Side-chain swaps in a minibinder against a bacterial DUF5615 protein

The target is a bacterial protein containing a DUF5615 domain, and the sequence used may represent only one domain of it.

Target sequence: MKIFLDENLPRKLVRMLRAEGHDVESVYTLRLQGLANGKLYEFAKESFDLCFTRDSGFANAARGATTSTRLTLLRVTLLQKPQDEFVLDFITAFRKTDWGKFGNGDDWP

The binder is a 67-residue miniprotein that presents two helices to the target.

Starting binder sequence: QPVAPVTPAHRAILRFLLRLIREARRAGEGSPRNPEFRIIRRAARELMRHQREWRRAMRAAGLDPDQ

Predicted structure:
């Protein structure tokens, strides 16, 4: 899958999800720091299948959007933990997820 | 530190940013005083510089930067 990570997720996730065989980029790997969420969303719609964010405002706006899109943007609800533990929780949840059950703007997992 | 590779996603975002720059200029919003235009222009310039650095590093290593 093509996956986009917002800046509030650990940079290490890019490496780990790539090791799982996914095509992964983030705000940091694409050098998009400072770009408004609306522009990030429009870019992600053109280029990615999944987008993960911790920003509830971003996820709420996507949930309210009336336009159909291939992109599924998900709000990550995993508990805050030290980075290595958070990343393992993320990967564990990611591996067992049925992506067809999630809609744009949903909480995940 | 080795230069990070230029990926298809990097190319896609640069095309997107250049489109935004063209649209802003057509709409009369392409001023350096416009904060959003400054961010978009900076991001595009940084990606273009990254592409130039990557291409230079690839050629110095005897590799084809176009793939």
């Amino acid at each position: 899958m093509k996956i986009f990570l917002d800046e509030n997720l650990p940079r290490k996730l890019v490496r780990m999800l790539r090791a799982e065989g996914h095509d992964v980029e983030s705000v940091y790997t694409l050098r998009l720091q400072g770009l408004a969420n609306g522009k990030l969303y429009e870019f992600a719609k053109e280029s990615f299948d999944l987008c993960f964010t911790r920003d509830s405002g971003f996820a709420n706006a996507a949930r309210g959007a009336t336009t159909s899109t291939r992109l599924t943007l998900l709000r990550v609800t995993l508990l805050q933990k030290p980075q290595d533990e958070f990343v393992l929780d993320f990967i564990t949840a990611f591996r067992k997820t049925d992506w067809g059950k999630f809609g744009n703007g949903d909480d995940w997992p | 530190q080795p230069v990070a590779p230029v990926t298809p996603a990097h190319r896609a975002i640069l095309r997107f940013l250049l489109r935004l720059i063209r649209e802003a200029r057509r709409a009369g919003e392409g001023s350096p005083r416009n904060p959003e235009f400054r961010i978009i222009r900076r991001a595009a310039r940084e990606l273009m510089r990254h592409q130039r650095e990557w291409r230079r590093a690839m050629r110095a290593a005897g590799l084809d930067p176009d793939q």

The site on the target comprises E25 on a strand, T29 and L30 in a helix, a loop from R31 to A36, and a helical face bearing K39, E42, F43, E46 and S47, followed by F48. All structures and binding changes described here are computational predictions, not experimental observations. Each variant is compared with the template, meaning the best design up to that point.

1. E36K reverses the charge of a residue in the binder's second helix that forms a salt bridge with target K39. In the presence of this swap, predicted binding appears diminished. The model finds no reliable placement for the binder, plausibly because an attraction has become a repulsion between lysines.

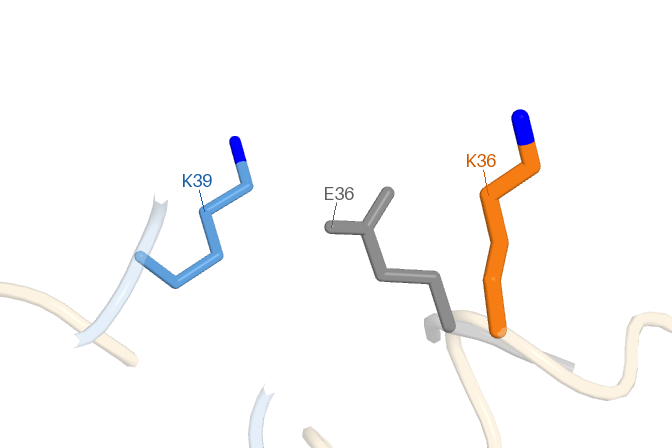
E36K beside target K39, with the old side chain in gray, the new one in orange and target residues in blue. Throughout, dashed lines are the polar contacts of just the one model drawn; some don't hold up in repeat predictions, and the text doesn't count them.

2. I13D alters a first-helix residue that rests against target L32 and F43. Where this swap is made, predicted affinity slips. The docking becomes uncertain, probably because a carboxylate is costly to bury among hydrophobic side chains.

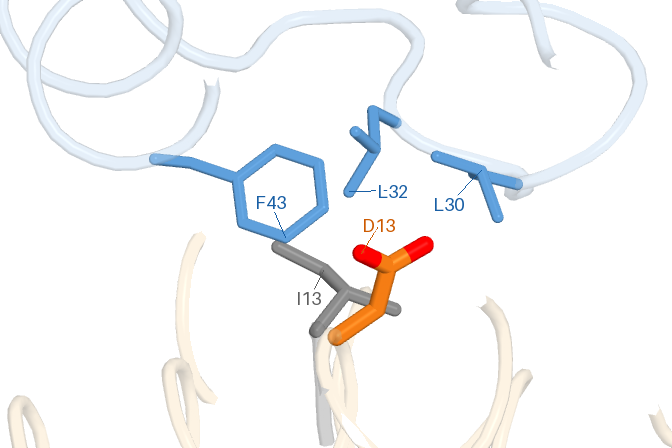
I13D laid onto the template's pose, with target L30, L32 and F43.

3. H50V replaces a second-helix histidine that only grazes target R31. The predicted consequence for complex formation is negligible. Valine does settle against R31, but this contact apparently adds little, and the template keeps histidine.

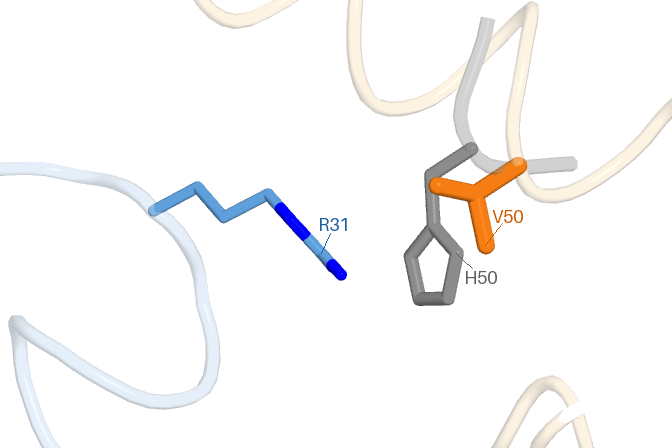
H50V near target R31.

4. A12M lengthens a first-helix residue in light contact with target F43 and S47. For this variant, the interface is predicted to bind worse. No dependable pose emerges; there may be too little room for methionine against the target helix.

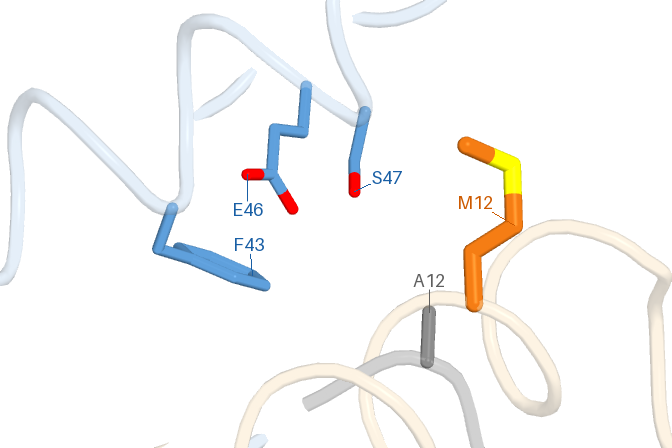
A12M with target F43, E46 and S47.

5. A43L enlarges a second-helix residue that just reaches target R31. With leucine present, predicted binding appears enhanced. The new side chain lies against target L32 and L35, and binder L17 also meets L35, although binder I39 loosens its contact with target G34. Covering the loop's leucines with a nonpolar partner probably explains the gain. This variant becomes the template.

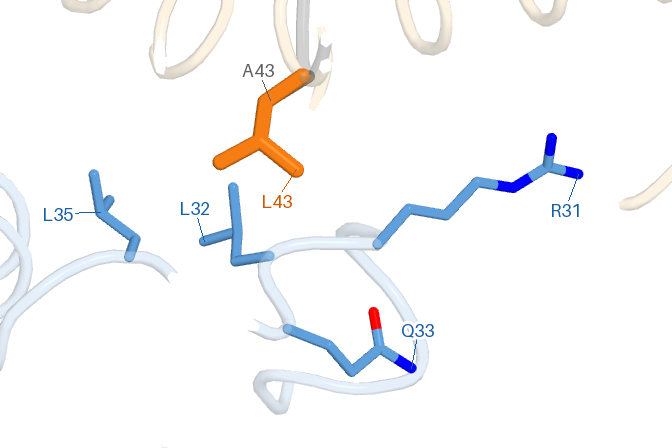
A43L with target R31, L32, Q33 and L35.

6. R42L removes a second-helix arginine that hydrogen-bonds to the backbone of target Q33 in the starting design but only brushes that residue in the template. Here predicted affinity falls sharply. The binder has no well-defined position. So faint a contact hardly explains the loss, though a long polar side chain may suit this edge of the site.

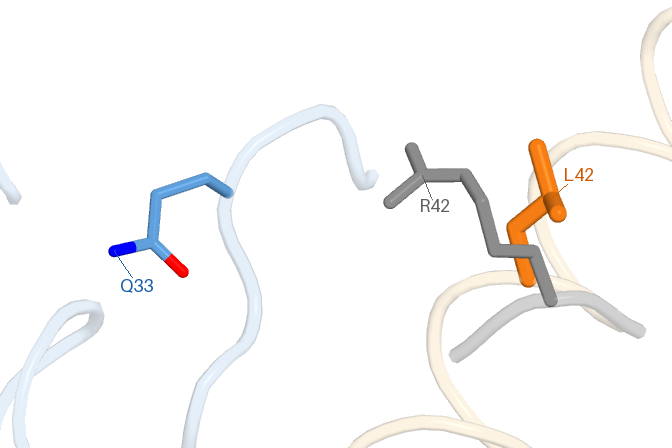
R42L superposed on the template's pose, near target Q33.

7. E36Y changes the binder glutamate that now sits only loosely against target A36 and K39. The predicted consequence is a large loss of binding. The pose is again unresolved. Both lysine and tyrosine remove the negative charge near K39, which suggests that it matters even without a close salt bridge.

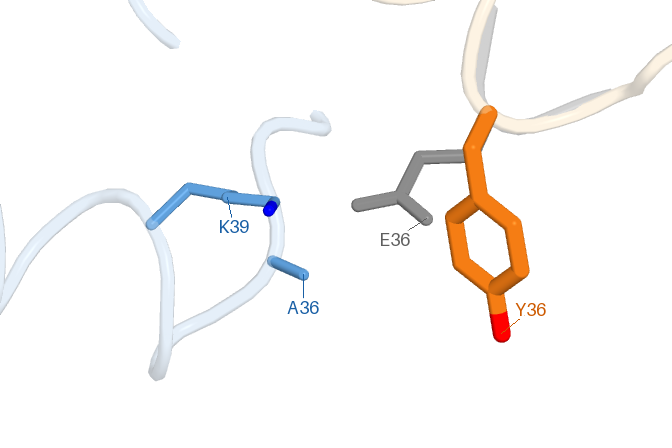
E36Y overlaid on the template's pose, with target A36 and K39.

8. F16L shrinks a first-helix residue that lies across target K39, E42 and F43. This variant is predicted to bind far worse. It cannot be docked with confidence. Leucine is also hydrophobic, so the breadth and flatness of the ring are probably what this face requires.

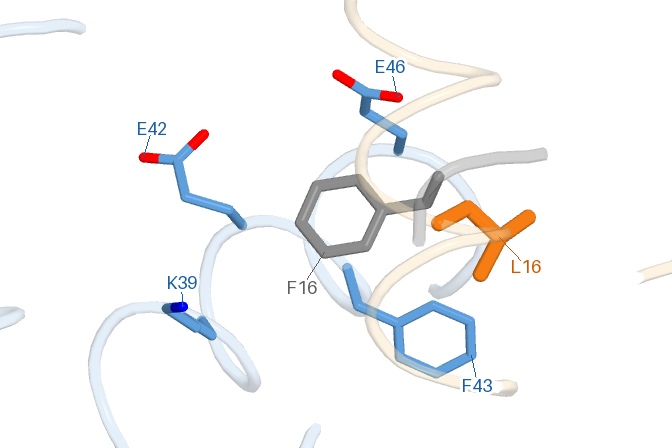
F16L with target K39, E42, F43 and E46.

9. H10A truncates a first-helix residue that hydrogen-bonds to the backbone of target T29 and leans on L30. In its presence, predicted binding appears greatly diminished. No trustworthy arrangement remains. Alanine can supply neither the side-chain hydrogen bond nor the ring surface, and either loss could be responsible.

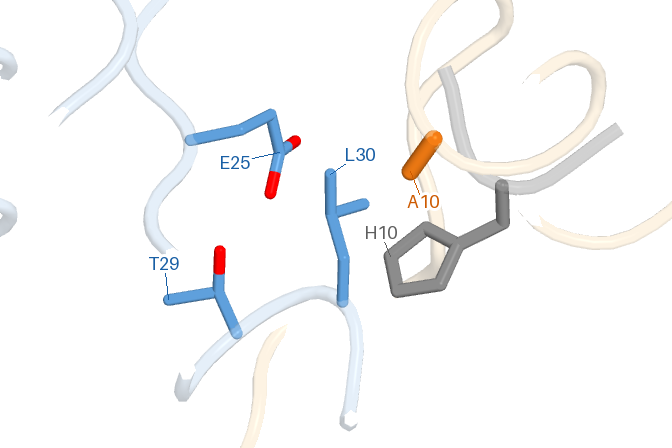
H10A with target E25, T29 and L30.

10. L20F puts a ring in place of a first-helix leucine that contacts target K39. Where this swap is made, predicted affinity drops steeply. The model leaves the pose in doubt. A larger, stiffer side chain may crowd the lysine or the neighboring binder residues.

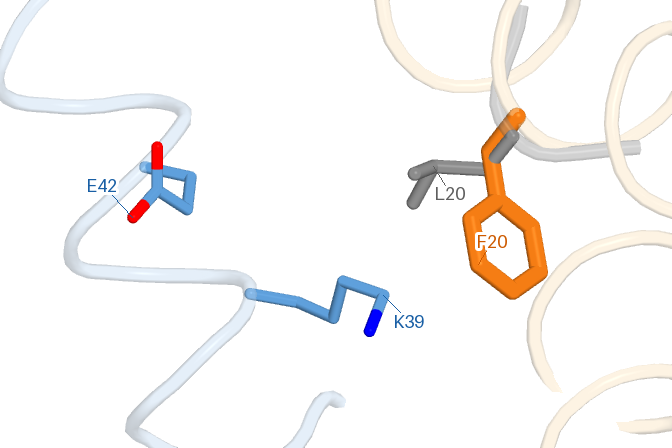
L20F with target K39 and E42.

11. R19M replaces the first-helix arginine that forms a salt bridge with target E46. The computed consequence for complex formation is a heavy loss. No convincing complex is found. Methionine is long but uncharged, so the ion pair is the likely missing ingredient.

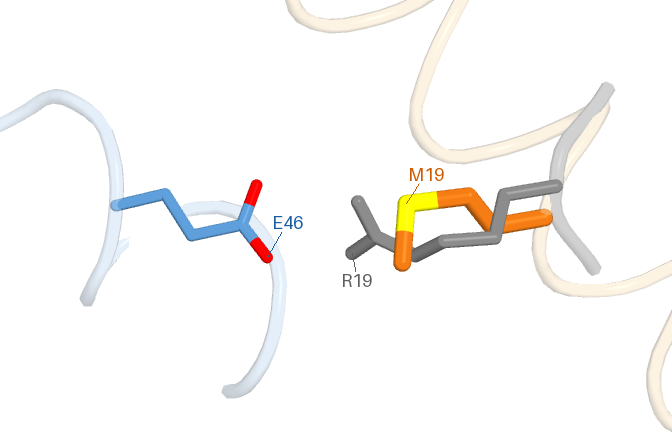
R19M laid onto the template's pose, near target E46.

12. I13A trims the binder isoleucine that sits against target L32 and F43. For this variant, the interface is predicted to bind far better. Alanine reaches the same residues, so the contacts alone do not explain the gain. A smaller side chain may let the helix seat more comfortably, without the charge that aspartate brought. The template now carries A43L + I13A.

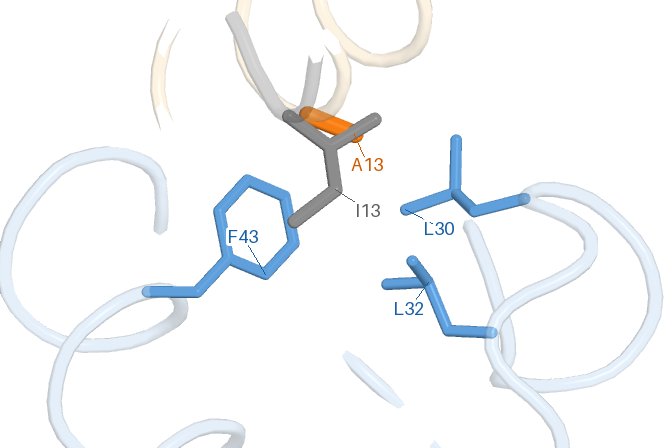
I13A with target L30, L32 and F43.

13. R42F exchanges the binder arginine that skims target Q33 for an aromatic residue. With phenylalanine present, predicted binding appears much weaker. As with leucine, the placement is unreliable. Both hydrophobic replacements lack arginine's charge and hydrogen-bond donors, although the contacts do not establish that this is the cause.

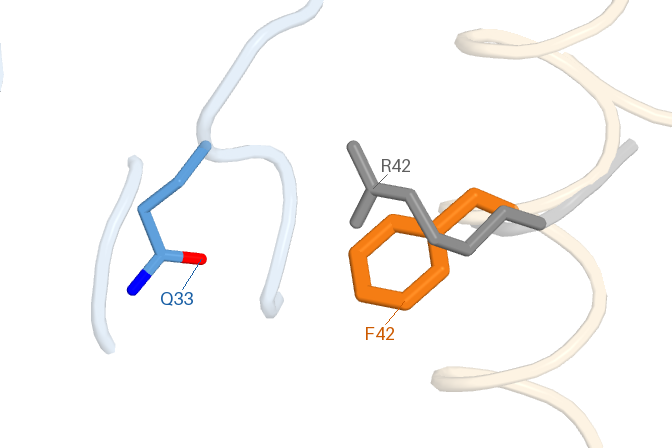
R42F superposed on the template's pose, near target Q33.

14. I39V shortens a second-helix residue at the fringe of target G34 and L35. Where it is made, predicted affinity is essentially preserved. Valine nestles against G34, and the two β-branched side chains seem interchangeable here. Isoleucine stays in the template.

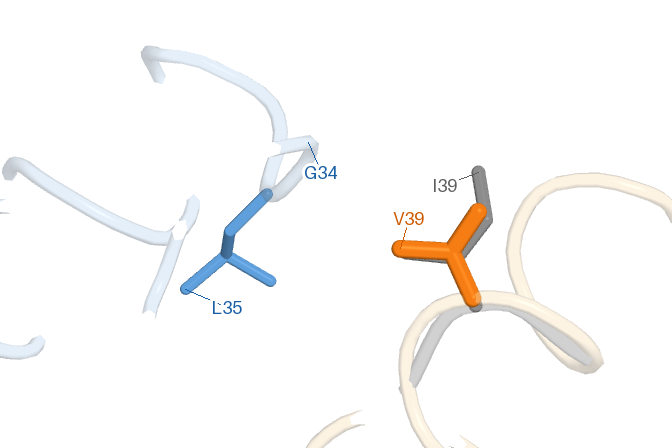
I39V with target G34 and L35.

15. L43F enlarges the binder leucine that covers target L32 and L35. The predicted consequence is a large loss of binding. The ring extends to target Q33 and G34 as well, but binder A13, L17 and L20 lose their contacts with target L32, L35 and K39, respectively. It probably props the first helix away from the target, whereas leucine fills the space without overfilling it.

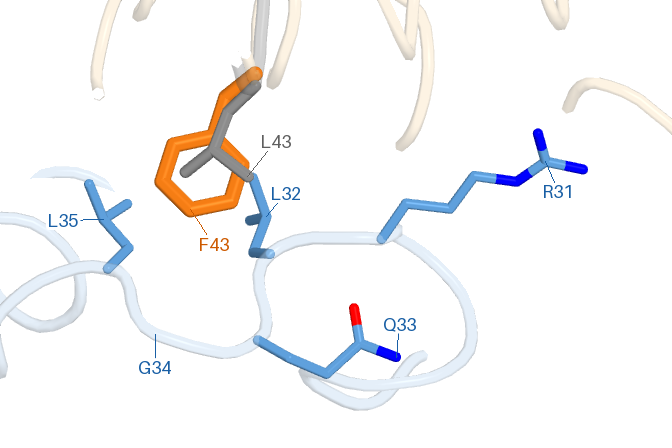
L43F with target R31, L32, Q33, G34 and L35.

16. L47Y changes a second-helix residue that makes only glancing contact with target L30, R31 and L32. This variant is predicted to bind worse. Tyrosine hydrogen-bonds to the L30 backbone, and binder H50 gains a hydrogen bond to R31. However, binder T7 and H10 lose their hydrogen bonds to target E25 and T29, and binder A13 parts from L32. The ring's bulk seems to disturb more than its new bond repays.

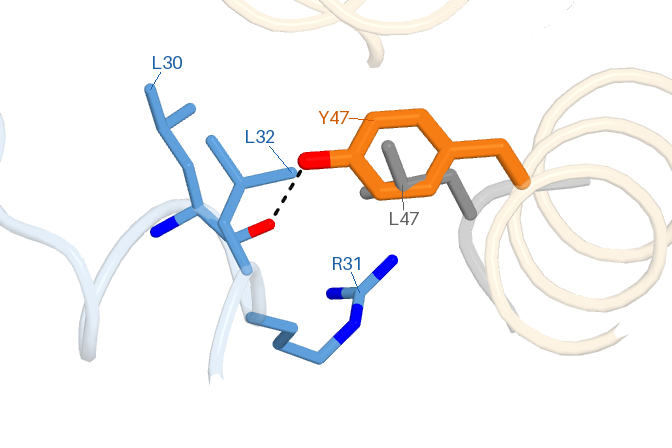
L47Y with target L30, R31 and L32.

17. A13Y places a large side chain where the binder's alanine meets target L32 and F43. In its presence, predicted binding appears greatly diminished. Tyrosine touches both and adds target L30, but binder L17 separates from target L35 and binder L43 from target L32. Together with the isoleucine and aspartate results, this points to a tight, nonpolar space.

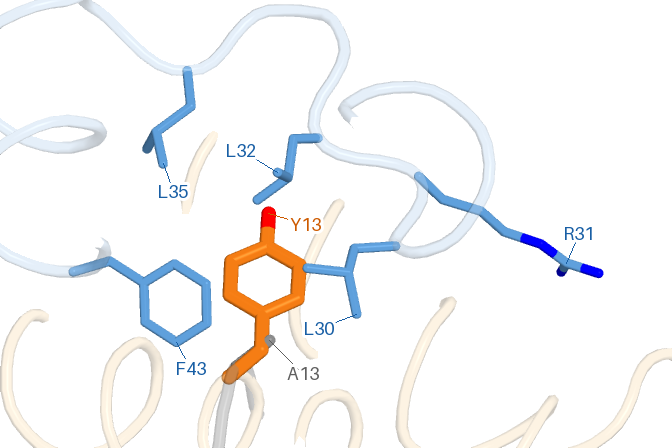
A13Y with target L30, R31, L32, L35 and F43.

18. L47N puts a small polar residue in place of the binder leucine bordering target L30, R31 and L32. Where this swap is made, predicted affinity climbs. Asparagine hydrogen-bonds to the backbone of L30 and R31, and binder H50 bonds to R31, while binder L17 gives up target L35. Unlike tyrosine, the compact amide leaves the hydrogen bonds of binder T7 and H10 intact, which probably accounts for the difference. The swap is kept.

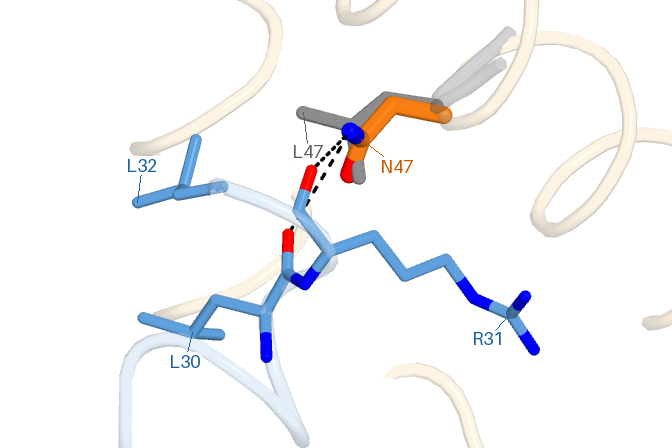
L47N with target L30, R31 and L32.

The best design overall carries I13A + A43L + L47N. It is predicted to bind far better than the starting design, and its interface is modelled with confidence.

Final binder sequence: QPVAPVTPAHRAALRFLLRLIREARRAGEGSPRNPEFRIIRRLARENMRHQREWRRAMRAAGLDPDQ

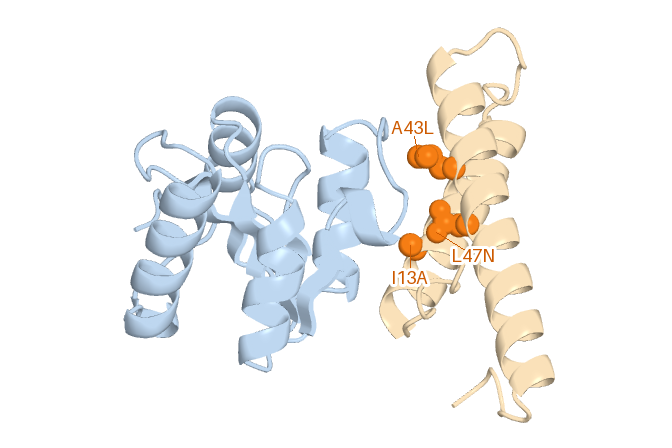
The whole final complex, with the target in pale blue, the binder in pale orange and the side chains that differ from the start as orange spheres.

For this target, the predictions favor a closely fitted hydrophobic center. On the binder, that means alanine at position 13 against target F43, leucine at 43 over target L32 and L35, phenylalanine at 16 across the target helix, and leucine at 20 beside target K39. Binder L17 also meets target L32 in the final model, though it is not varied.

Around this center, the predictions favor polar partners: binder H10 for the T29 backbone, R19 for the charge of E46, and a small amide at 47 for the L30 and R31 backbone. Binder T7 bonds to target E25, but its contribution is untested. E36 and R42 are best retained despite their modest contacts, while positions 39 and 50 tolerate valine in the templates tested.

The swaps to avoid are those that bury a charge at binder position 13, strip away these polar groups, shrink the ring at 16, or add bulk at 12, 13, 20 or 47, or beyond leucine at 43. A large side chain can reach more of this target and still lower predicted affinity when contacts elsewhere are lost.